User: A leucine at the start of a helix marks this site on a phage protein from Cyclobacteriaceae. What suits a nanobody here?

Target: MISEKELKELKARLPYGYFKKTIEKSGMSERSVAYFFSGQSYNLDIHAAAIQVADEYEELKAVKLKRKNAVSHG

Starting nanobody: QVQLQESGGGLVQPGGSLRLSCIASGRTINTFPLGWFRQVPGKERTFVSGINSSGGTTYYVNSVKGRFTISRDRAKNTVYLQMNSLKPEDTAVYYCAAQDGSSPKAYWGQGTQVTVSS

Here is the predicted structure of the unmutated complex.
Amino acid sequence: MISEKELKELKARLPYGYFKKTIEKSGMSERSVAYFFSGQSYNLDIHAAAIQVADEYEELKAVKLKRKNAVSHG
Amino acid sequence: QVQLQESGGGLVQPGGSLRLSCIASGRTINTFPLGWFRQVPGKERTFVSGINSSGGTTYYVNSVKGRFTISRDRAKNTVYLQMNSLKPEDTAVYYCAAQDGSSPKAYWGQGTQVTVSS
């Protein structure tokens, strides 16, 4: 389903507060989300939600980098 | 229970397009979360795209955003992956998956080969 390596790589992309955000986006219970991130179970909705949380964080970081670069040159 | 069969793979040049289909039989998958995964030989199967159980939200790994579109046809019990602007790094066996919310295991298809090469 999800490998230990893939799970580790996903967790490395996640922002502070990812656990609560994943609950909110997936609509799944706190226990189910905890089991997913511990590698004890797999759930496609939780996996997809976690990827979305990570993607939104990466987008936010990209916006901040562009703003930082613009200020540095301005 | 649920049997999944992928089709639509093939050889395509970079920049080309393919549409993958995944037909379910045995039971309807209309209320299941659905996904596409891919696997390169020697590497682990990785997530590509998903659609949640209600069908209202779609998800994509960053490397395919803007190029791939997941969709479903509830009448045909089928999920699709439209793949545009294909790149050599998209070369893989593509698997569809459906997960009954009452089961810890997902149903998987047998996979369809996609090869992107000049």

Model: That is target Leu44, initially touched by binder Pro33, Phe37 and Gln99. Every structure and binding effect discussed here is computed, not measured. Each candidate makes swaps in the parent sequence, the best nanobody so far.

User: I'm tempted to drop p.Pro33Asn, p.Tyr59Glu plus p.Ala106Ile. Would I miss a better binder?

Model: No, predicted binding declines. In the parent sequence, Pro33 rests against target Leu44 and Asp45, and Tyr59 against target Ala48 and Gln52. The candidate has no reliable pose, leaving the cause open.

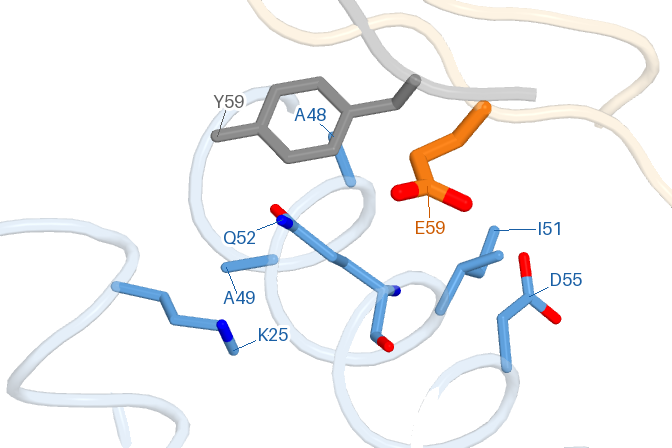
p.Tyr59Glu (old side chain gray, new orange) near target Ala48 and Gln52 (blue). Throughout, dashed lines are the polar contacts of just the one model drawn; the description keeps to bonds found in a majority of the models.

User: Does the candidate with p.Pro33Leu, p.Ser53Tyr and p.Tyr59Ser hold on more tightly?

Model: Seemingly not; its modelled grip loosens. All three positions touched the target, Ser53 through a backbone hydrogen bond with target Asp45. Their replacements cannot be placed confidently.

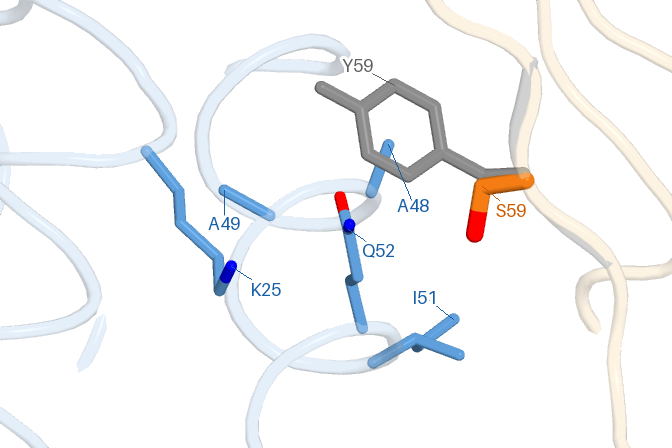
p.Tyr59Ser, overlaid on the earlier pose, near target Ala48 and Gln52.

User: Say whether p.Leu34Val, p.Gly35Asn and p.Ser53Thr raise binding.

Model: They don't; they lower predicted binding. Binder Leu34 and Gly35 only grazed target Leu44, while Ser53 bonded to target Asp45. No dependable pose explains the decline.

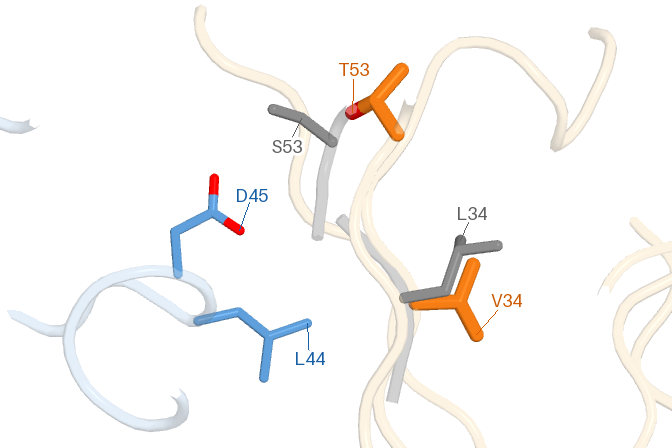
p.Ser53Thr and p.Leu34Val, overlaid on the earlier pose, near target Leu44 and Asp45.

User: Do p.Gly35Val, p.Asn52Lys and p.Tyr59Phe leave affinity intact?

Model: Yes, predicted affinity is about the same. In a shifted pose, Val35 meets target Leu44, Lys52 bonds to target Ser26's backbone, and Phe59 keeps target Gln52. Binder Pro33 leaves target Leu44, so gains and losses may cancel. The parent sequence stays.

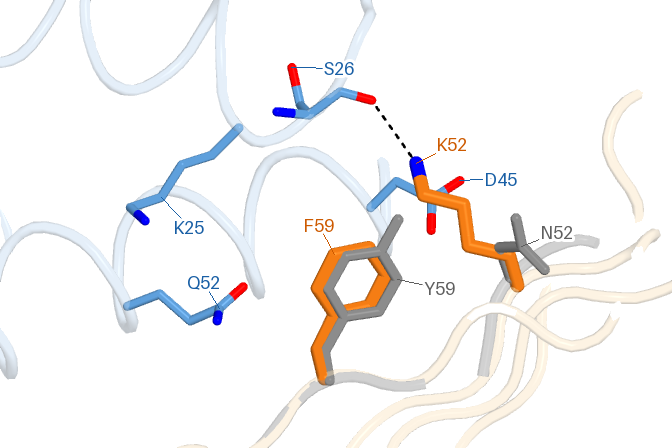
p.Tyr59Phe and p.Asn52Lys, old binder overlaid, near target Ser26 and Gln52.

User: Would dropping p.Pro33Ser, p.Leu34Ala plus p.Ser53Gly mean missing a better binder?

Model: Yes, keep them; predicted binding is far better, and this becomes the parent sequence. In CDR1, Ser33 trades proline's packing for a hydrogen bond to target Asp45, a natural pairing of hydroxyl and carboxylate. Ala34 still grazes target Leu44. Gly53 gives up its bond to target Asp45, but binder Asn52 gains one, and binder Asn62 bonds to target Asp55 and Glu59. No single swap can claim the credit.

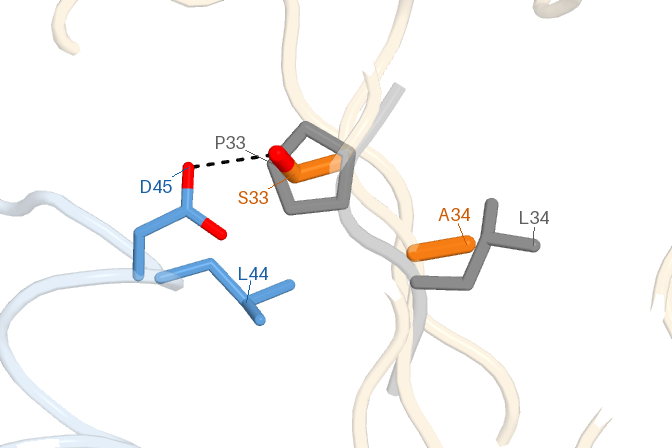
p.Pro33Ser and p.Leu34Ala near target Leu44 and Asp45.

User: Does p.Tyr59Glu with p.Ser103Val hold on more tightly?

Model: Seemingly not; the predicted grip loosens greatly. Glu59 still touches target Ala48 and Gln52 but lacks the bond Tyr59 now makes to target Lys25's backbone. Nearby target Asp55 may also repel it. Val103 loses a faint contact with target Tyr42.

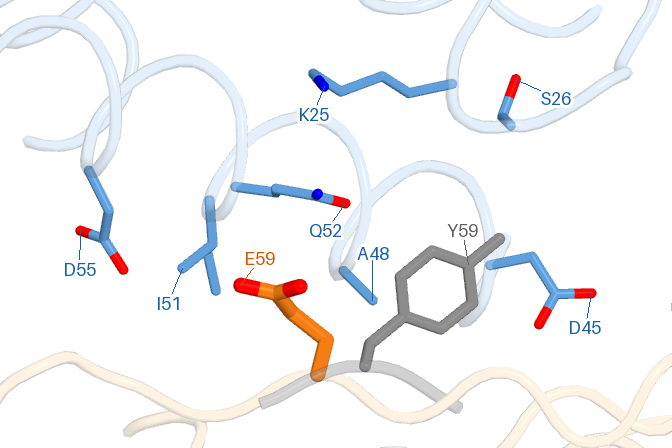
p.Tyr59Glu near target Lys25, Gln52 and Asp55.

User: Say whether p.Tyr59Asp and p.Pro104Arg raise binding.

Model: They don't; computed binding falls sharply, with no trustworthy pose. Binder Pro104 only brushed target Ser41 and Tyr42. Short, charged aspartate plausibly replaces tyrosine poorly against target Ala48, though either swap could be responsible.

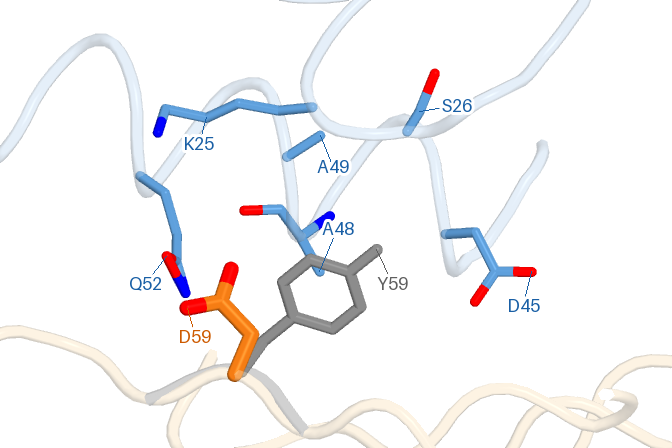
p.Tyr59Asp, overlaid on the earlier pose, near target Lys25 and Ala48.

User: Does p.Ser103Asn leave affinity intact?

Model: Yes, expected affinity is intact. Both side chains merely skim target Tyr42, suggesting this position contributes little. The swap is not kept.

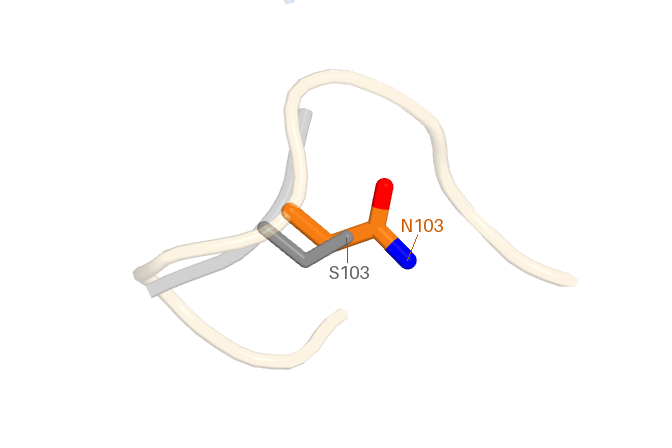
p.Ser103Asn, with no target residue close enough to draw.

User: I'm tempted to drop p.Ser33Leu with p.Ala34Leu. Would I miss anything?

Model: No, drop it; predicted binding declines steeply. The pose is uncertain, but leucine's side chain cannot reproduce Ser33's hydrogen bond to target Asp45. Binder Ala34 had little contact to lose.

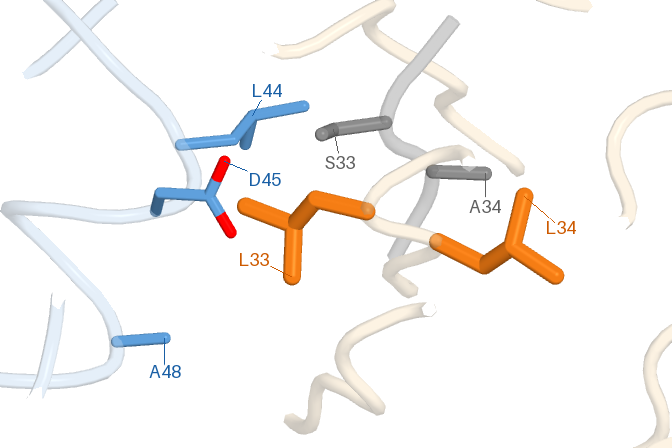
p.Ser33Leu and p.Ala34Leu near target Leu44 and Asp45.

User: Do p.Ile29Phe, p.Ser33Asn and p.Asn52Leu tighten the hold?

Model: Seemingly not; the modelled hold is far weaker. Binder position 29 still makes no stable contact. Asn33 keeps a bond to target Asp45, but Leu52 replaces another with nonpolar contact, probably a poor trade beside a charge. The pose shifts, and binder Glu44 loses its bond to target Ser3.

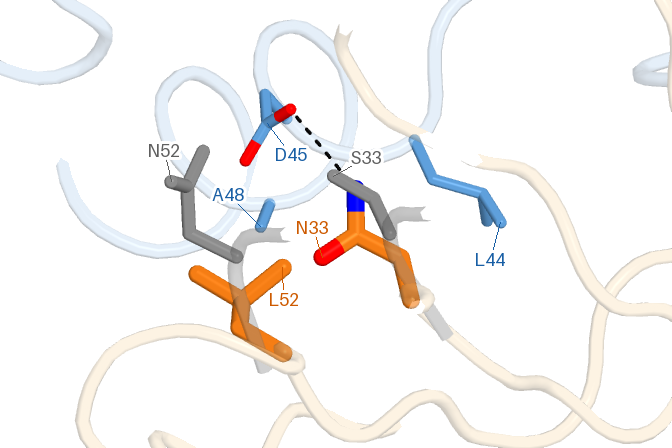
p.Ser33Asn and p.Asn52Leu near target Leu44, Asp45 and Ala48.

User: Say whether p.Gln99Ile raises binding.

Model: It doesn't; it greatly lowers predicted binding. In CDR3, Gln99 hydrogen-bonds to the backbone of target Tyr42 and Leu44. No credible pose emerges for isoleucine, but this lone swap suggests the amide is an anchor.

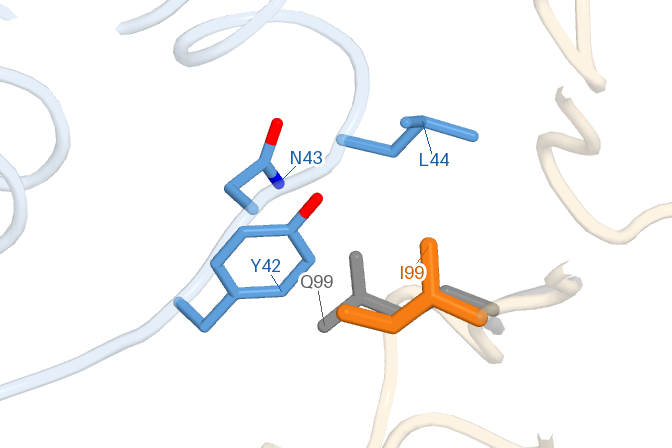
p.Gln99Ile near target Tyr42, Asn43 and Leu44.

User: Does p.Ser33Asn with p.Gln99Ile leave affinity intact?

Model: No, computed affinity drops heavily, and the pose is unresolved. Changing Ser33, partner to target Asp45, does not make up for removing the binder's glutamine.

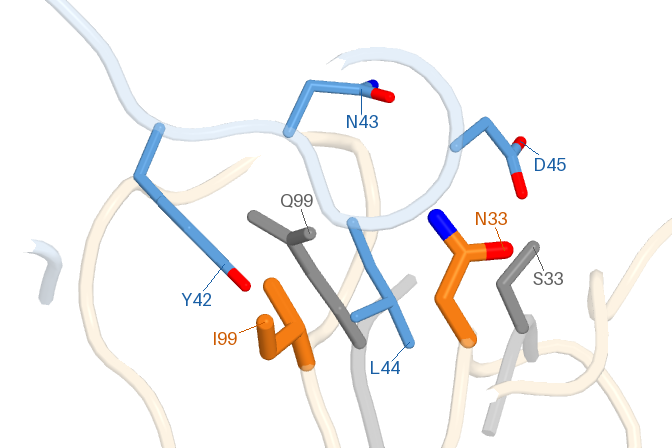
p.Gln99Ile and p.Ser33Asn near target Tyr42, Leu44 and Asp45.

User: Would skipping p.Asn52Glu with p.Tyr59Asp cost me a better binder?

Model: No, predicted binding is far worse. Asn52 bonded to target Asp45, and Tyr59 to target Lys25's backbone. Two new acids may repel that aspartate, though no reliable pose confirms it.

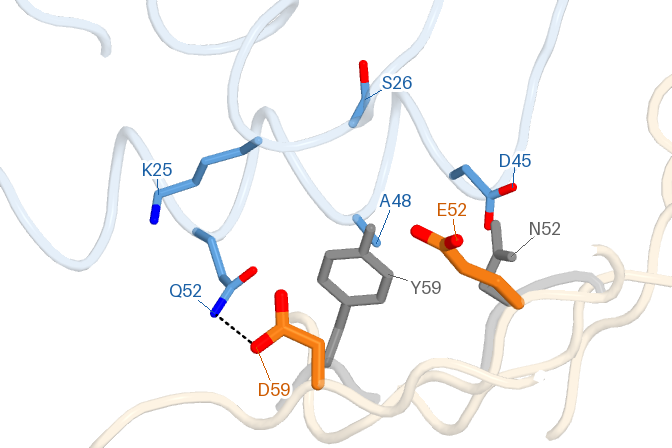
p.Tyr59Asp and p.Asn52Glu near target Lys25 and Asp45.

User: Does the p.Ala106Leu candidate hold on more tightly?

Model: Seemingly yes; predicted binding improves, making this the parent sequence. Alanine had no lasting contact, whereas Leu106 reaches target Tyr42. Covering that aromatic ring apparently outweighs binder Tyr59's lost contact with target Gln52.

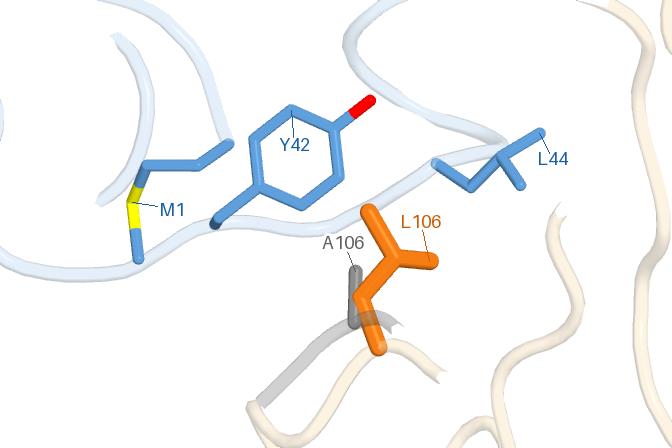
p.Ala106Leu near target Met1, Tyr42 and Leu44.

User: Say whether p.Tyr59Val and p.Pro104Leu raise binding.

Model: They do in the prediction, and both carry forward. Val59 gives up the bond to target Lys25 and nestles against target Ala48, Ile51 and Gln52, a partly nonpolar helix face. Leu104 lies against target Asn43, where proline only brushed the loop. The pose shifts, bringing binder Phe37 onto target Tyr42 and breaking binder Asn52's bond to target Asp45. Better packing may compensate for the lost bonds.

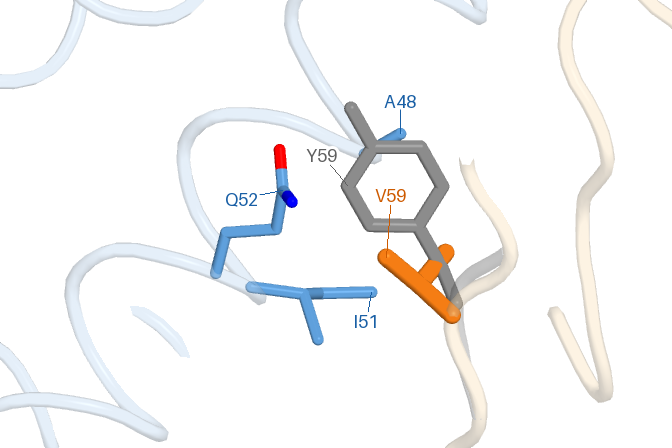
p.Tyr59Val, old binder overlaid, near target Ala48, Ile51 and Gln52.

User: Do p.Leu104Phe and p.Leu106Ile leave affinity intact?

Model: Yes, modelled affinity is similar. Phe104 exchanges target Asn43 for target Met28, and Ile106 retains target Tyr42. These positions seem to tolerate other hydrophobic shapes, but the parent sequence stays.

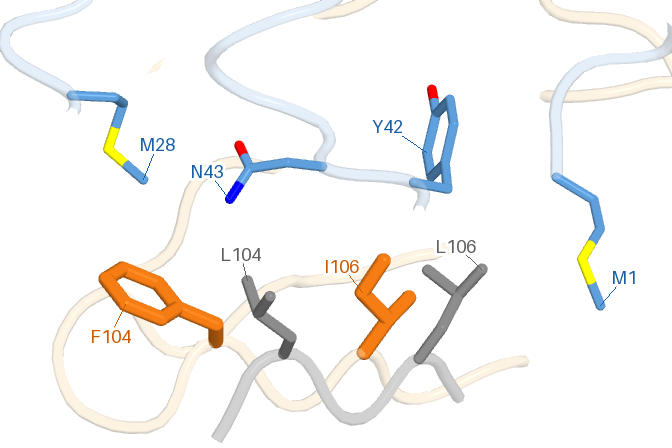
p.Leu104Phe and p.Leu106Ile near target Met28, Tyr42 and Asn43.

User: I'm tempted to drop p.Ser33Tyr with p.Val59Phe. Would I miss a better binder?

Model: No, predicted binding declines sharply. Tyr33 touches target Met28 and Asp45 without serine's hydrogen bond, and Phe59 trades target Ile51 for target Ala49. Binder Phe47 also loses its backbone bond with target Glu6, perhaps because the rings disturb the fit.

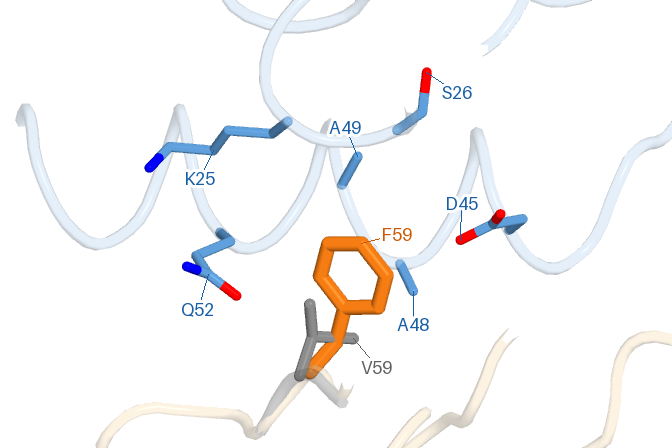
p.Val59Phe, old binder overlaid, near target Ala48, Ala49 and Gln52.

User: Does p.Ser33Trp give a tighter hold?

Model: Seemingly not; the computed grip is far looser. Trp33 contacts target Tyr42 and Leu44 but forfeits the bond to target Asp45. Binder Gln99 loses both bonds to the target backbone, suggesting the bulky ring crowds it out.

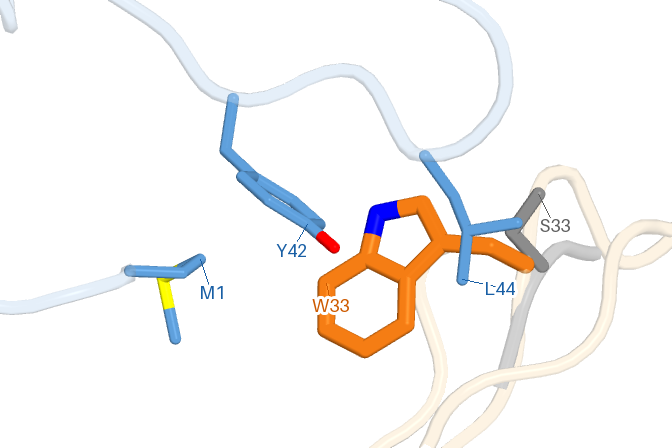
p.Ser33Trp, old binder overlaid, near target Tyr42 and Leu44.

User: Say whether p.Thr57Tyr, p.Gln99Phe and p.Leu104Tyr raise binding.

Model: They don't; they lower predicted binding. Tyr57 firms up a faint contact with target Gln52, and Tyr104 leaves target Asn43 to touch target Met28 and bond to target Ser32. Phe99 lies along target Asn43, Leu44 and Asp45 without glutamine's hydrogen bonds, a loss that may outweigh those gains.

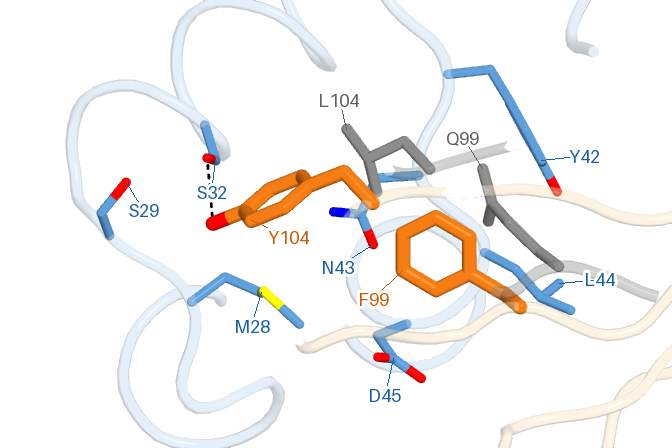
p.Gln99Phe and p.Leu104Tyr near target Met28, Ser32 and Asn43.

User: Which design comes out best?

Model: The one carrying p.Pro33Ser, p.Leu34Ala, p.Ser53Gly, p.Tyr59Val, p.Pro104Leu and p.Ala106Leu. It has a confidently modelled interface and far better predicted binding than the start.

Its sequence: QVQLQESGGGLVQPGGSLRLSCIASGRTINTFSAGWFRQVPGKERTFVSGINGSGGTTVYVNSVKGRFTISRDRAKNTVYLQMNSLKPEDTAVYYCAAQDGSSLKLYWGQGTQVTVSS

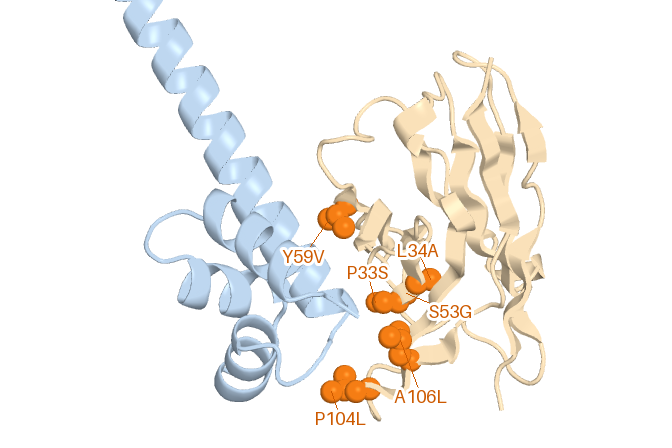
The final complex, target pale blue and binder pale orange, with changed side chains as orange spheres.

User: What does this target want from a binder?

Model: The predictions favor a polar center: small Ser33 bonding to target Asp45, and Gln99 bonding to the backbone of target Tyr42 and Leu44. Around it they favor hydrophobic side chains, with Leu106 on target Tyr42, Leu104 on target Asn43 and compact Val59 against target Ala48 and Ile51, the last two supported only as a pair. The framework contributes too: Phe37 meets target Tyr42, Phe47 covers target Leu44, His47 and Ile51, Glu44 bonds to target Ser3, and Lys65 forms a salt bridge with target Asp55.

They disfavor bulk at binder position 33 and nonpolar replacements for Gln99. Acids at binder positions 52 and 59 also look unfavorable, although they only appear alongside other swaps.